User: The target is a bacterial RNA polymerase sigma factor 70 region 4 type 2 domain-containing protein.

Target sequence: MSAVIASEAARARMMMEQLPEKQRLAIAFRIDEGMSFREVGEMIGSSESAARVNYFHGIRRLRDLME

Starting nanobody, numbered sequentially: QVQLVESGGGLVQAGGSLRLSCAASGSTDRIKAVGWYRQAPGKQRELVAVISRSGSTYYADSVEGRSTISSDNAKNTVYLQLSSLKPEDTAVYYCNALARPPDNPGKTERYWGQGTQVTVSS

Predicted starting complex, target first:
Amino acid sequence: MSAVIASEAARARMMMEQLPEKQRLAIAFRIDEGMSFREVGEMIGSSESAARVNYFHGIRRLRDLME
Amino acid sequence: QVQLVESGGGLVQAGGSLRLSCAASGSTDRIKAVGWYRQAPGKQRELVAVISRSGSTYYADSVEGRSTISSDNAKNTVYLQLSSLKPEDTAVYYCNALARPPDNPGKTERYWGQGTQVTVSS
């Protein structure tokens, strides 16, 4: 992996750490673990609908931070 | 069915360390993830850490950098190592397994242990 690609991955991880905890975890459980939103909610102590909101708000915030 | 038994709690001085254990038995091959949660008096139960079937780990902000979740699959046991303990870490710690039954994969089942008390004195 080139030094530029490794630097972008490190930046993305840093930006994930700036997210509110439930948004960060919702993204991680959904993307990295392939969990449904019901399962994400069960893991983070929220409803399915709240897990979905946290996920999409987190994705939007991550895009804003990366741009 | 999955049964979970926590152990390793106790009284410890601030700055100290403890290792909590969560021994699983039963249909453990159905477990997708194991989480540690804690509940202090008068507060809601909160997530502490999760380890997935893939071995990936996830931590709450409150314990990031001060905790390590790990598993020993040969013993069907998940560990939570807590270090640099603070009085705010005082709580009953519970482990939880998220499982999917093979005959009804659309239904997620959660199993809870009995809890183990951690008390951190100043």

Expert: All structures and outcomes here are computed rather than measured, with each change in binding reflecting how a structure prediction model rates that variant's interface.

User: What does p.Arg100Leu, in the nanobody's CDR3, do?

Expert: It is predicted to be neutral, so the starting design remains the reference, the best so far. Arg100 forms a salt bridge with the target's Glu39, whereas leucine finds no steady partner. The bridge seems dispensable, perhaps because the binder's Lys32 also pairs with Glu39. The binder's Thr108 meanwhile gains a hydrogen bond to target Arg38.

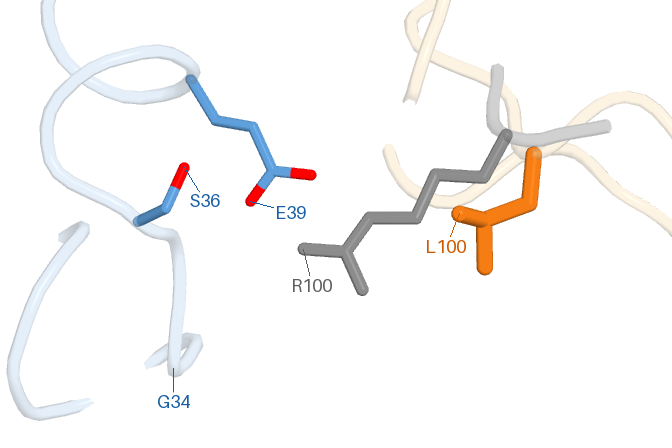
The p.Arg100Leu site with target Gly34, Ser36 and Glu39, showing the old side chain in gray, the new in orange and target residues in blue. These views use one predicted model apiece and draw its polar contacts as dashes; a bond that most other predictions lack is treated as absent in the text.

User: What about p.Val50Phe in CDR2?

Expert: Predicted affinity decreases. Valine rests against the target's hydrophobic Phe29 and Met43, and phenylalanine additionally reaches Glu33 and Met35. However, the binder's Lys32 loses its salt bridge to Glu39, while its Ser52 and Leu98 lose some packing. The ring may be too bulky to let its neighbors settle.

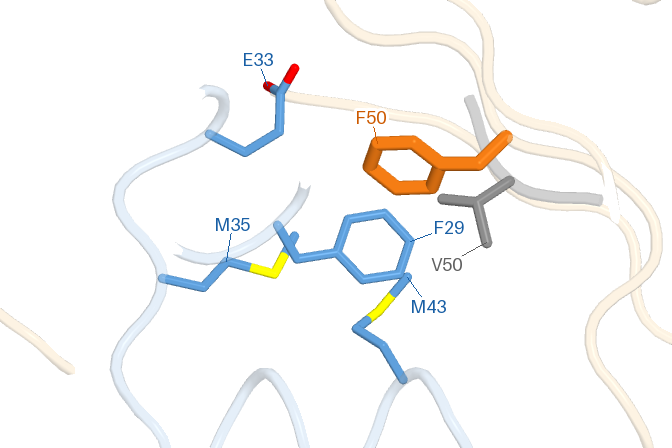
The p.Val50Phe site with target Phe29, Glu33, Met35 and Met43.

User: How does p.Tyr59Arg, also in CDR2, fare?

Expert: It comes out far behind in the prediction. Both residues hydrogen bond to the target's Arg24 through their backbone, so the contacts don't explain the drop. Repulsion between the two arginines is one possibility.

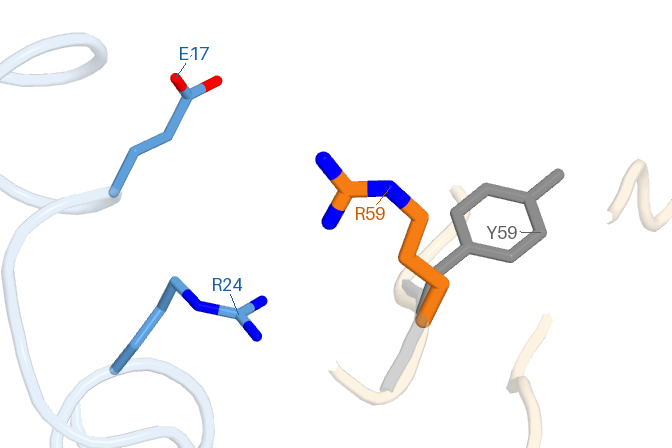
The p.Tyr59Arg site with target Glu17 and Arg24.

User: And p.Ser56Asn in the same loop?

Expert: This mutation is predicted to be beneficial, and the variant becomes the reference. Serine only grazes the target's Glu33, while asparagine hydrogen bonds to it, so a longer side chain that can donate to a carboxylate may suit this spot. Elsewhere, binder Leu47 gains packing against target Phe29 and binder Asp61 against Glu21, though Leu98 loses its contact with target Glu39.

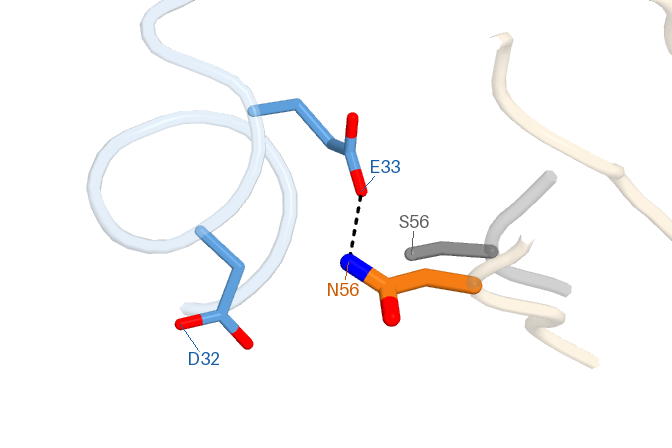
The p.Ser56Asn site with target Asp32 and Glu33.

User: With Asn56 in place, what does p.Val50Trp do?

Expert: The variant is predicted to bind much worse. Tryptophan touches the same target residues as valine, Phe29 and Met43, but the salt bridge from binder Lys32 to Glu39 disappears again. Both aromatic replacements break it, which suggests limited room here.

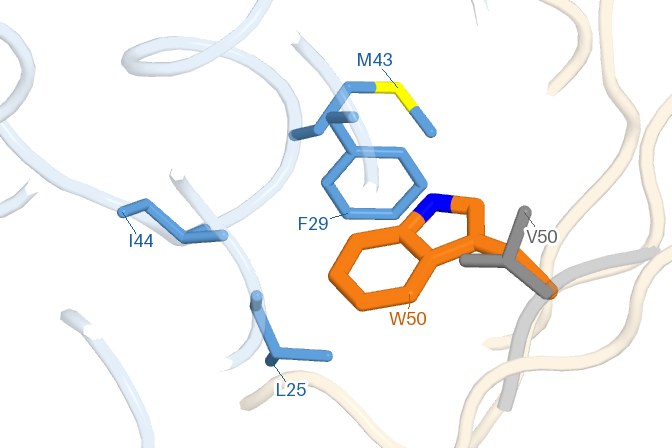
The p.Val50Trp site with target Leu25, Phe29, Met43 and Ile44.

User: What if p.Val50Leu is combined with p.Tyr58Thr in CDR2?

Expert: Predicted affinity falls sharply. In the reference, Tyr58 lies against the target's Ala28, Phe29 and Glu33 and hydrogen bonds to Glu33, while Val50 also touches Phe29. The variant cannot be placed reliably on the target, so its contacts are unknown, and neither mutation can be singled out.

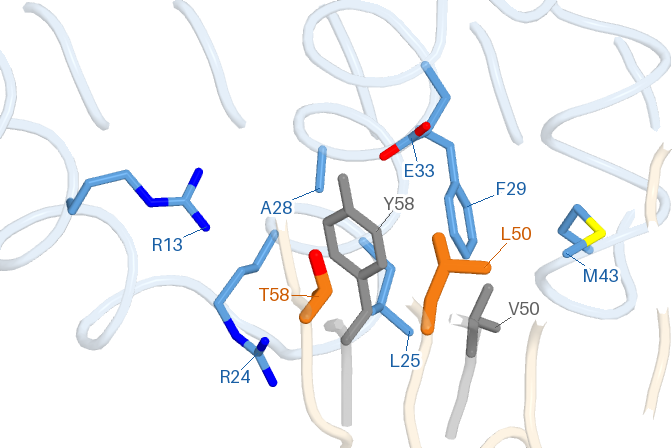
The p.Val50Leu and p.Tyr58Thr sites with target Arg13, Arg24, Leu25, Ala28, Phe29, Glu33 and Met43.

User: What happens with p.Tyr58Val?

Expert: It is predicted to be strongly deleterious. Valine gives up all of tyrosine's contacts and touches only the target's Leu25. Hydrogen bonds from binder Asp61 to Glu21 and binder Thr108 to Glu39 also vanish, as does Leu47's packing. These distant losses suggest that the tyrosine helps seat the whole nanobody.

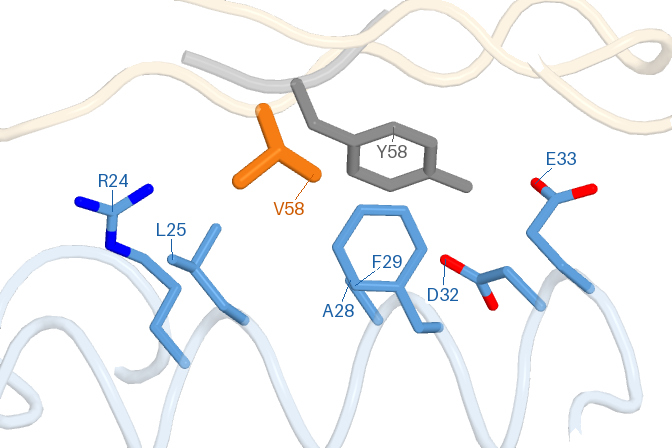
The p.Tyr58Val site with target Arg24, Leu25, Ala28, Phe29, Asp32 and Glu33.

User: How about the CDR2 pair p.Ser52Tyr and p.Tyr58His?

Expert: Together they come out far behind in the prediction. Ser52 and Tyr58 both touch and hydrogen bond to the target's Glu33, and with both replaced, no dependable binding arrangement emerges. Crowding at 52 or the missing tyrosine at 58 could be responsible, but this step cannot separate them.

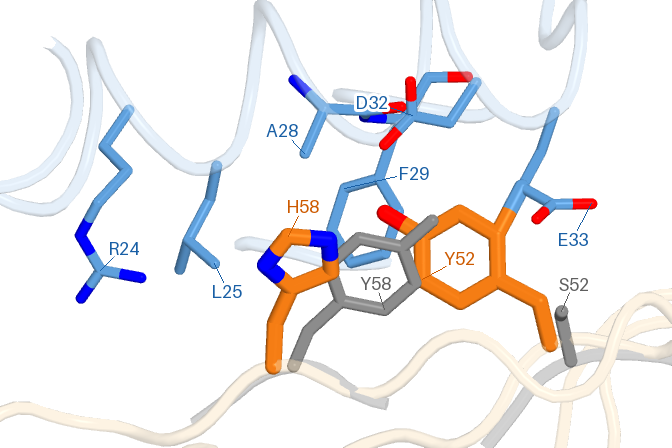
The p.Ser52Tyr and p.Tyr58His sites with target Arg24, Leu25, Ala28, Phe29, Asp32 and Glu33.

User: What does p.Ser52Thr do?

Expert: Predicted affinity is essentially unchanged, and the reference stays. Threonine retains a hydroxyl and keeps serine's hydrogen bond and packing with the target's Glu33. The extra methyl group appears tolerable, although binder Leu47 slips off target Phe29.

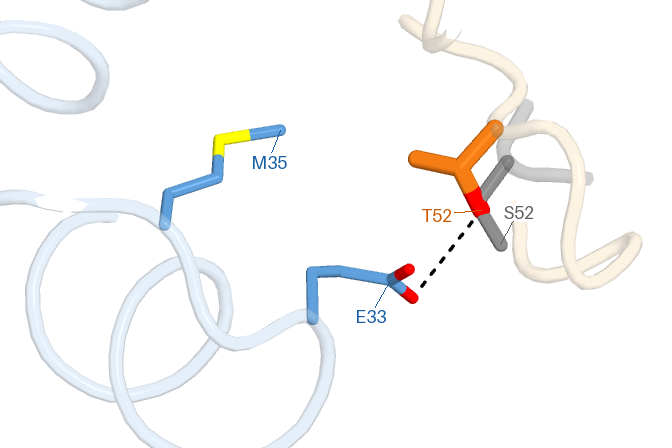
The p.Ser52Thr site with target Glu33 and Met35.

User: And p.Ser52His?

Expert: That variant is predicted to bind worse. Histidine also touches and hydrogen bonds to the target's Glu33, so the contacts offer no explanation. Its ring may fit less comfortably than a small side chain.

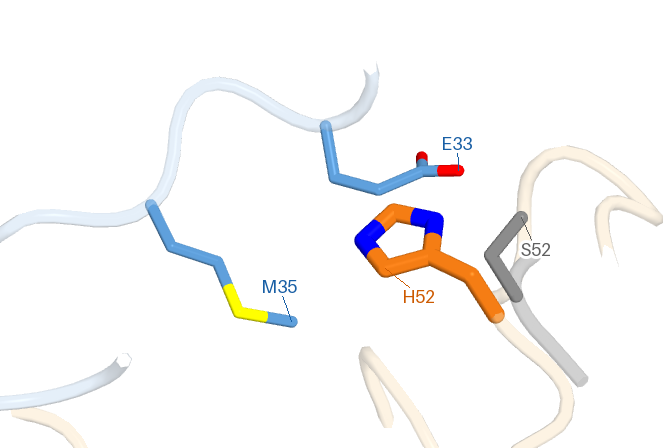
The p.Ser52His site with target Glu33 and Met35.

User: What is the effect of p.Asn56Lys?

Expert: It is predicted to be neutral, so Asn56 stays. Lysine loses the hydrogen bond to the target's Glu33 and only brushes Asp32 and Glu33. That bond is apparently not essential, perhaps because a positive charge near two acidic residues compensates.

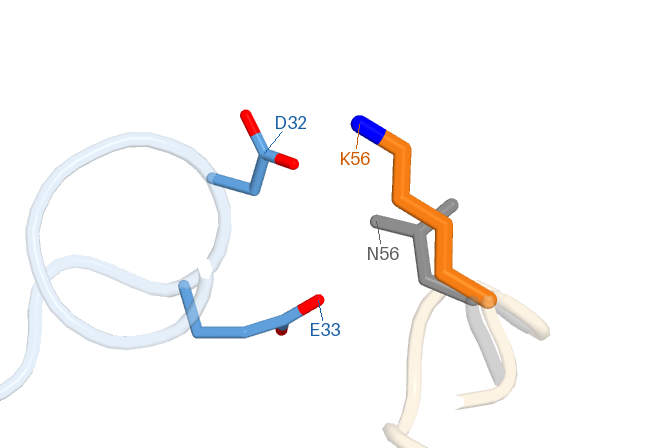
The p.Asn56Lys site with target Asp32 and Glu33.

User: How does p.Tyr58His do on its own?

Expert: Predicted affinity decreases greatly. Histidine touches the target's Leu25 and Ala28 but loses Phe29 and Glu33, including the hydrogen bond. Its shorter, more polar ring probably cannot cover the same surface. This mutation alone could therefore account for the drop when it is paired with p.Ser52Tyr.

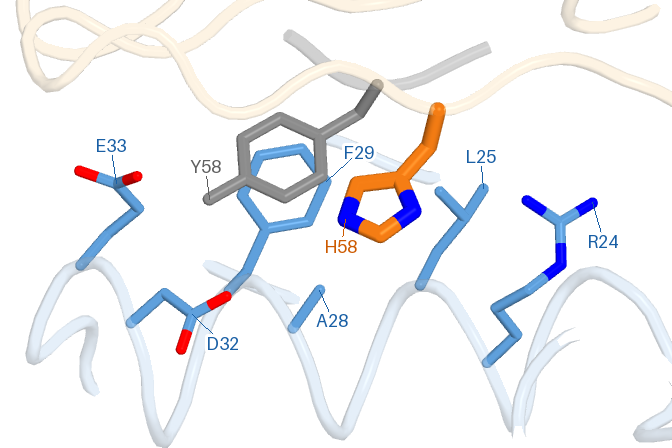
The p.Tyr58His site with target Arg24, Leu25, Ala28, Phe29, Asp32 and Glu33.

User: What about p.Ser54Asp with p.Tyr58Phe, both in CDR2?

Expert: The pair is predicted to be strongly deleterious. Phenylalanine preserves the packing against the target's Ala28, Phe29 and Glu33 but has no hydroxyl to bond with Glu33. Ser54 lightly touches that glutamate, whereas Asp54 makes no lasting contact. The missing bond, repulsion from the added negative charge, or both may be responsible.

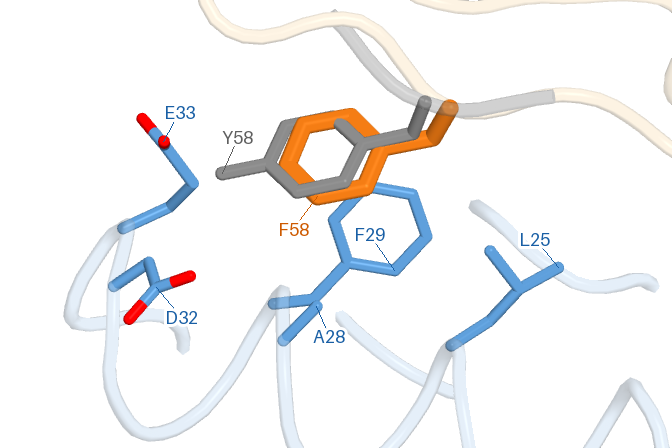
The p.Tyr58Phe site with target Leu25, Ala28, Phe29, Asp32 and Glu33.

User: What does p.Asn56Asp do?

Expert: It comes out far behind in the prediction. Asparagine donates a hydrogen bond to the target's Glu33, while the aspartate variant has no trustworthy modelled position on the target. The two side chains are nearly the same size, so the likely cause is a negative charge beside the target's Asp32 and Glu33.

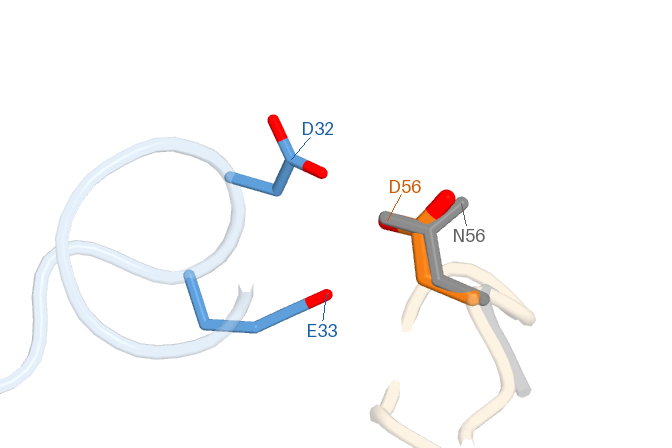
The p.Asn56Asp variant laid onto the reference's pose, with target Asp32 and Glu33.

User: And p.Tyr58Ile?

Expert: The variant is predicted to bind much worse. Isoleucine keeps the packing with the target's Ala28 and Phe29 but loses both interactions with Glu33. Binder Leu47 picks up target Leu25, while binder Thr108 loses its hydrogen bond to Glu39. Hydrophobic contact alone seems insufficient at 58.

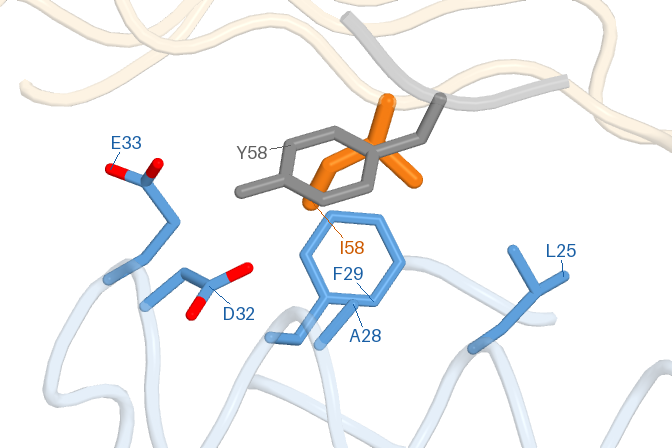
The p.Tyr58Ile site with target Leu25, Ala28, Phe29, Asp32 and Glu33.

User: How does p.Arg110Lys in CDR3 compare?

Expert: It comes out about level in the prediction and is not carried forward. Both residues lie against the target's Glu42, with lysine trading arginine's hydrogen bond to the Glu42 backbone for a salt bridge. Binder Leu47 and Asp61 lose some packing. The exact polar interaction at 110 seems to matter little.

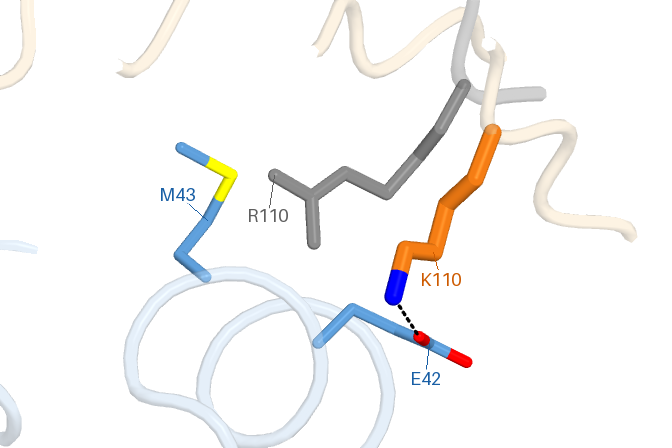
The p.Arg110Lys site with target Glu42 and Met43.

User: What about p.Ser52Ala together with p.Arg110Val?

Expert: Predicted affinity increases, making this variant the reference. Ala52 still touches the target's Glu33 and Val110 its Glu42, though each gives up a hydrogen bond. Binder Lys32 gains a hydrogen bond to the backbone of target Gly34, and binder Leu98 regains contact with Glu39, while Leu47 and Asp61 lose some packing. The smaller side chains may let the loops settle more favorably, but neither mutation can be credited separately.

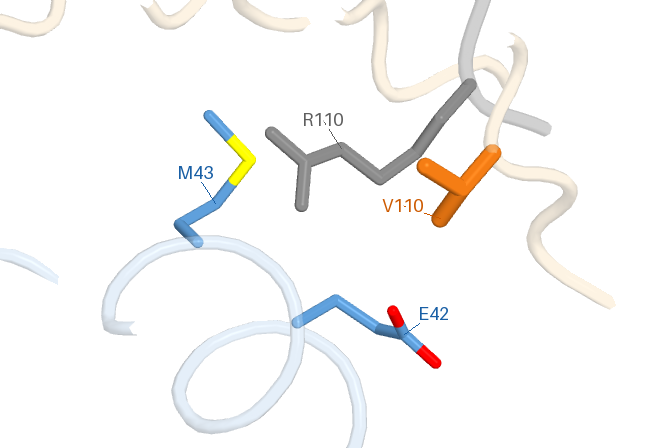
The p.Arg110Val site with target Glu42 and Met43.

User: On that reference, what does p.Arg100Ala do?

Expert: It is predicted to be neutral, so Arg100 is retained. Alanine loses the salt bridge to the target's Glu39 and makes no stable contact, and binder Lys32 loses its bond to Gly34. As with leucine, the result suggests that the arginine contributes little overall.

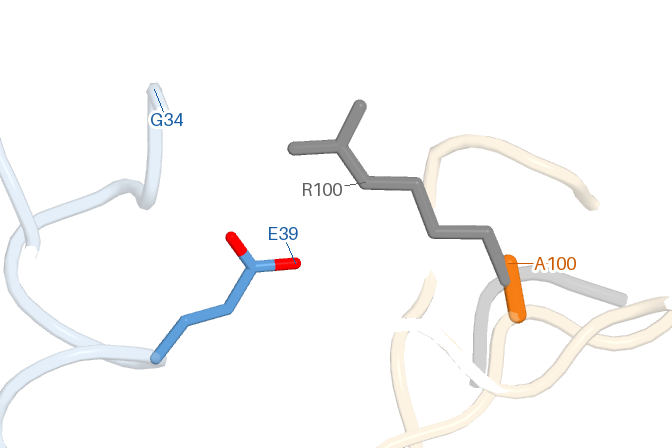
The p.Arg100Ala site with target Gly34 and Glu39.

User: Which design is best overall?

Expert: The one carrying p.Ser52Ala, p.Ser56Asn and p.Arg110Val. It is predicted to bind much better than the starting nanobody, and its interface is modelled with confidence.

Its sequence is: QVQLVESGGGLVQAGGSLRLSCAASGSTDRIKAVGWYRQAPGKQRELVAVIARSGNTYYADSVEGRSTISSDNAKNTVYLQLSSLKPEDTAVYYCNALARPPDNPGKTEVYWGQGTQVTVSS

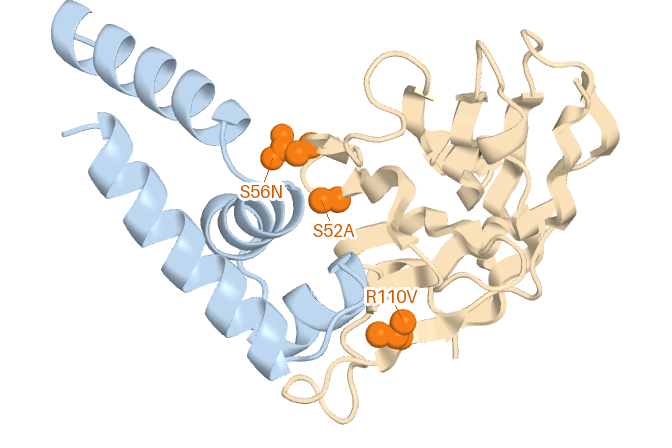
The whole final complex, with the target in pale blue, the binder in pale orange and side chains that differ from the start as orange spheres.

User: What does this target want from a binder?

Expert: The predictions favor a close fit to its hydrophobic helical surface, with hydrogen bond donors for the nearby acidic residues. Binder Tyr58 supplies both, covering the target's Leu25, Ala28, Phe29 and Glu33 and bonding to Glu33. Every variant that replaces it is predicted to bind much worse. Position 50 favors compact valine against the target's Phe29 and Met43.

Around the target's Asp32 and Glu33, the predictions favor asparagine or lysine at binder position 56 and a small residue at 52, where a hydrogen bond is optional. Binder Ser54 also bonds to Glu33 in the final model. Tyrosine is preferred to arginine at 59, for unclear reasons.

Other binder residues complete the modelled interface, though none is tested by mutation. Lys32 and Thr108 engage the target's Glu39, Tyr37 and Leu98 contact its Met43, and Asp61 pairs with its Arg24. Positions 100 and 110 appear tolerant, with neither needing a positive charge.

The predictions argue against losing Tyr58, placing aromatic rings at 50 or 52, and bringing negative charge near the target's Asp32 and Glu33, most clearly at binder position 56.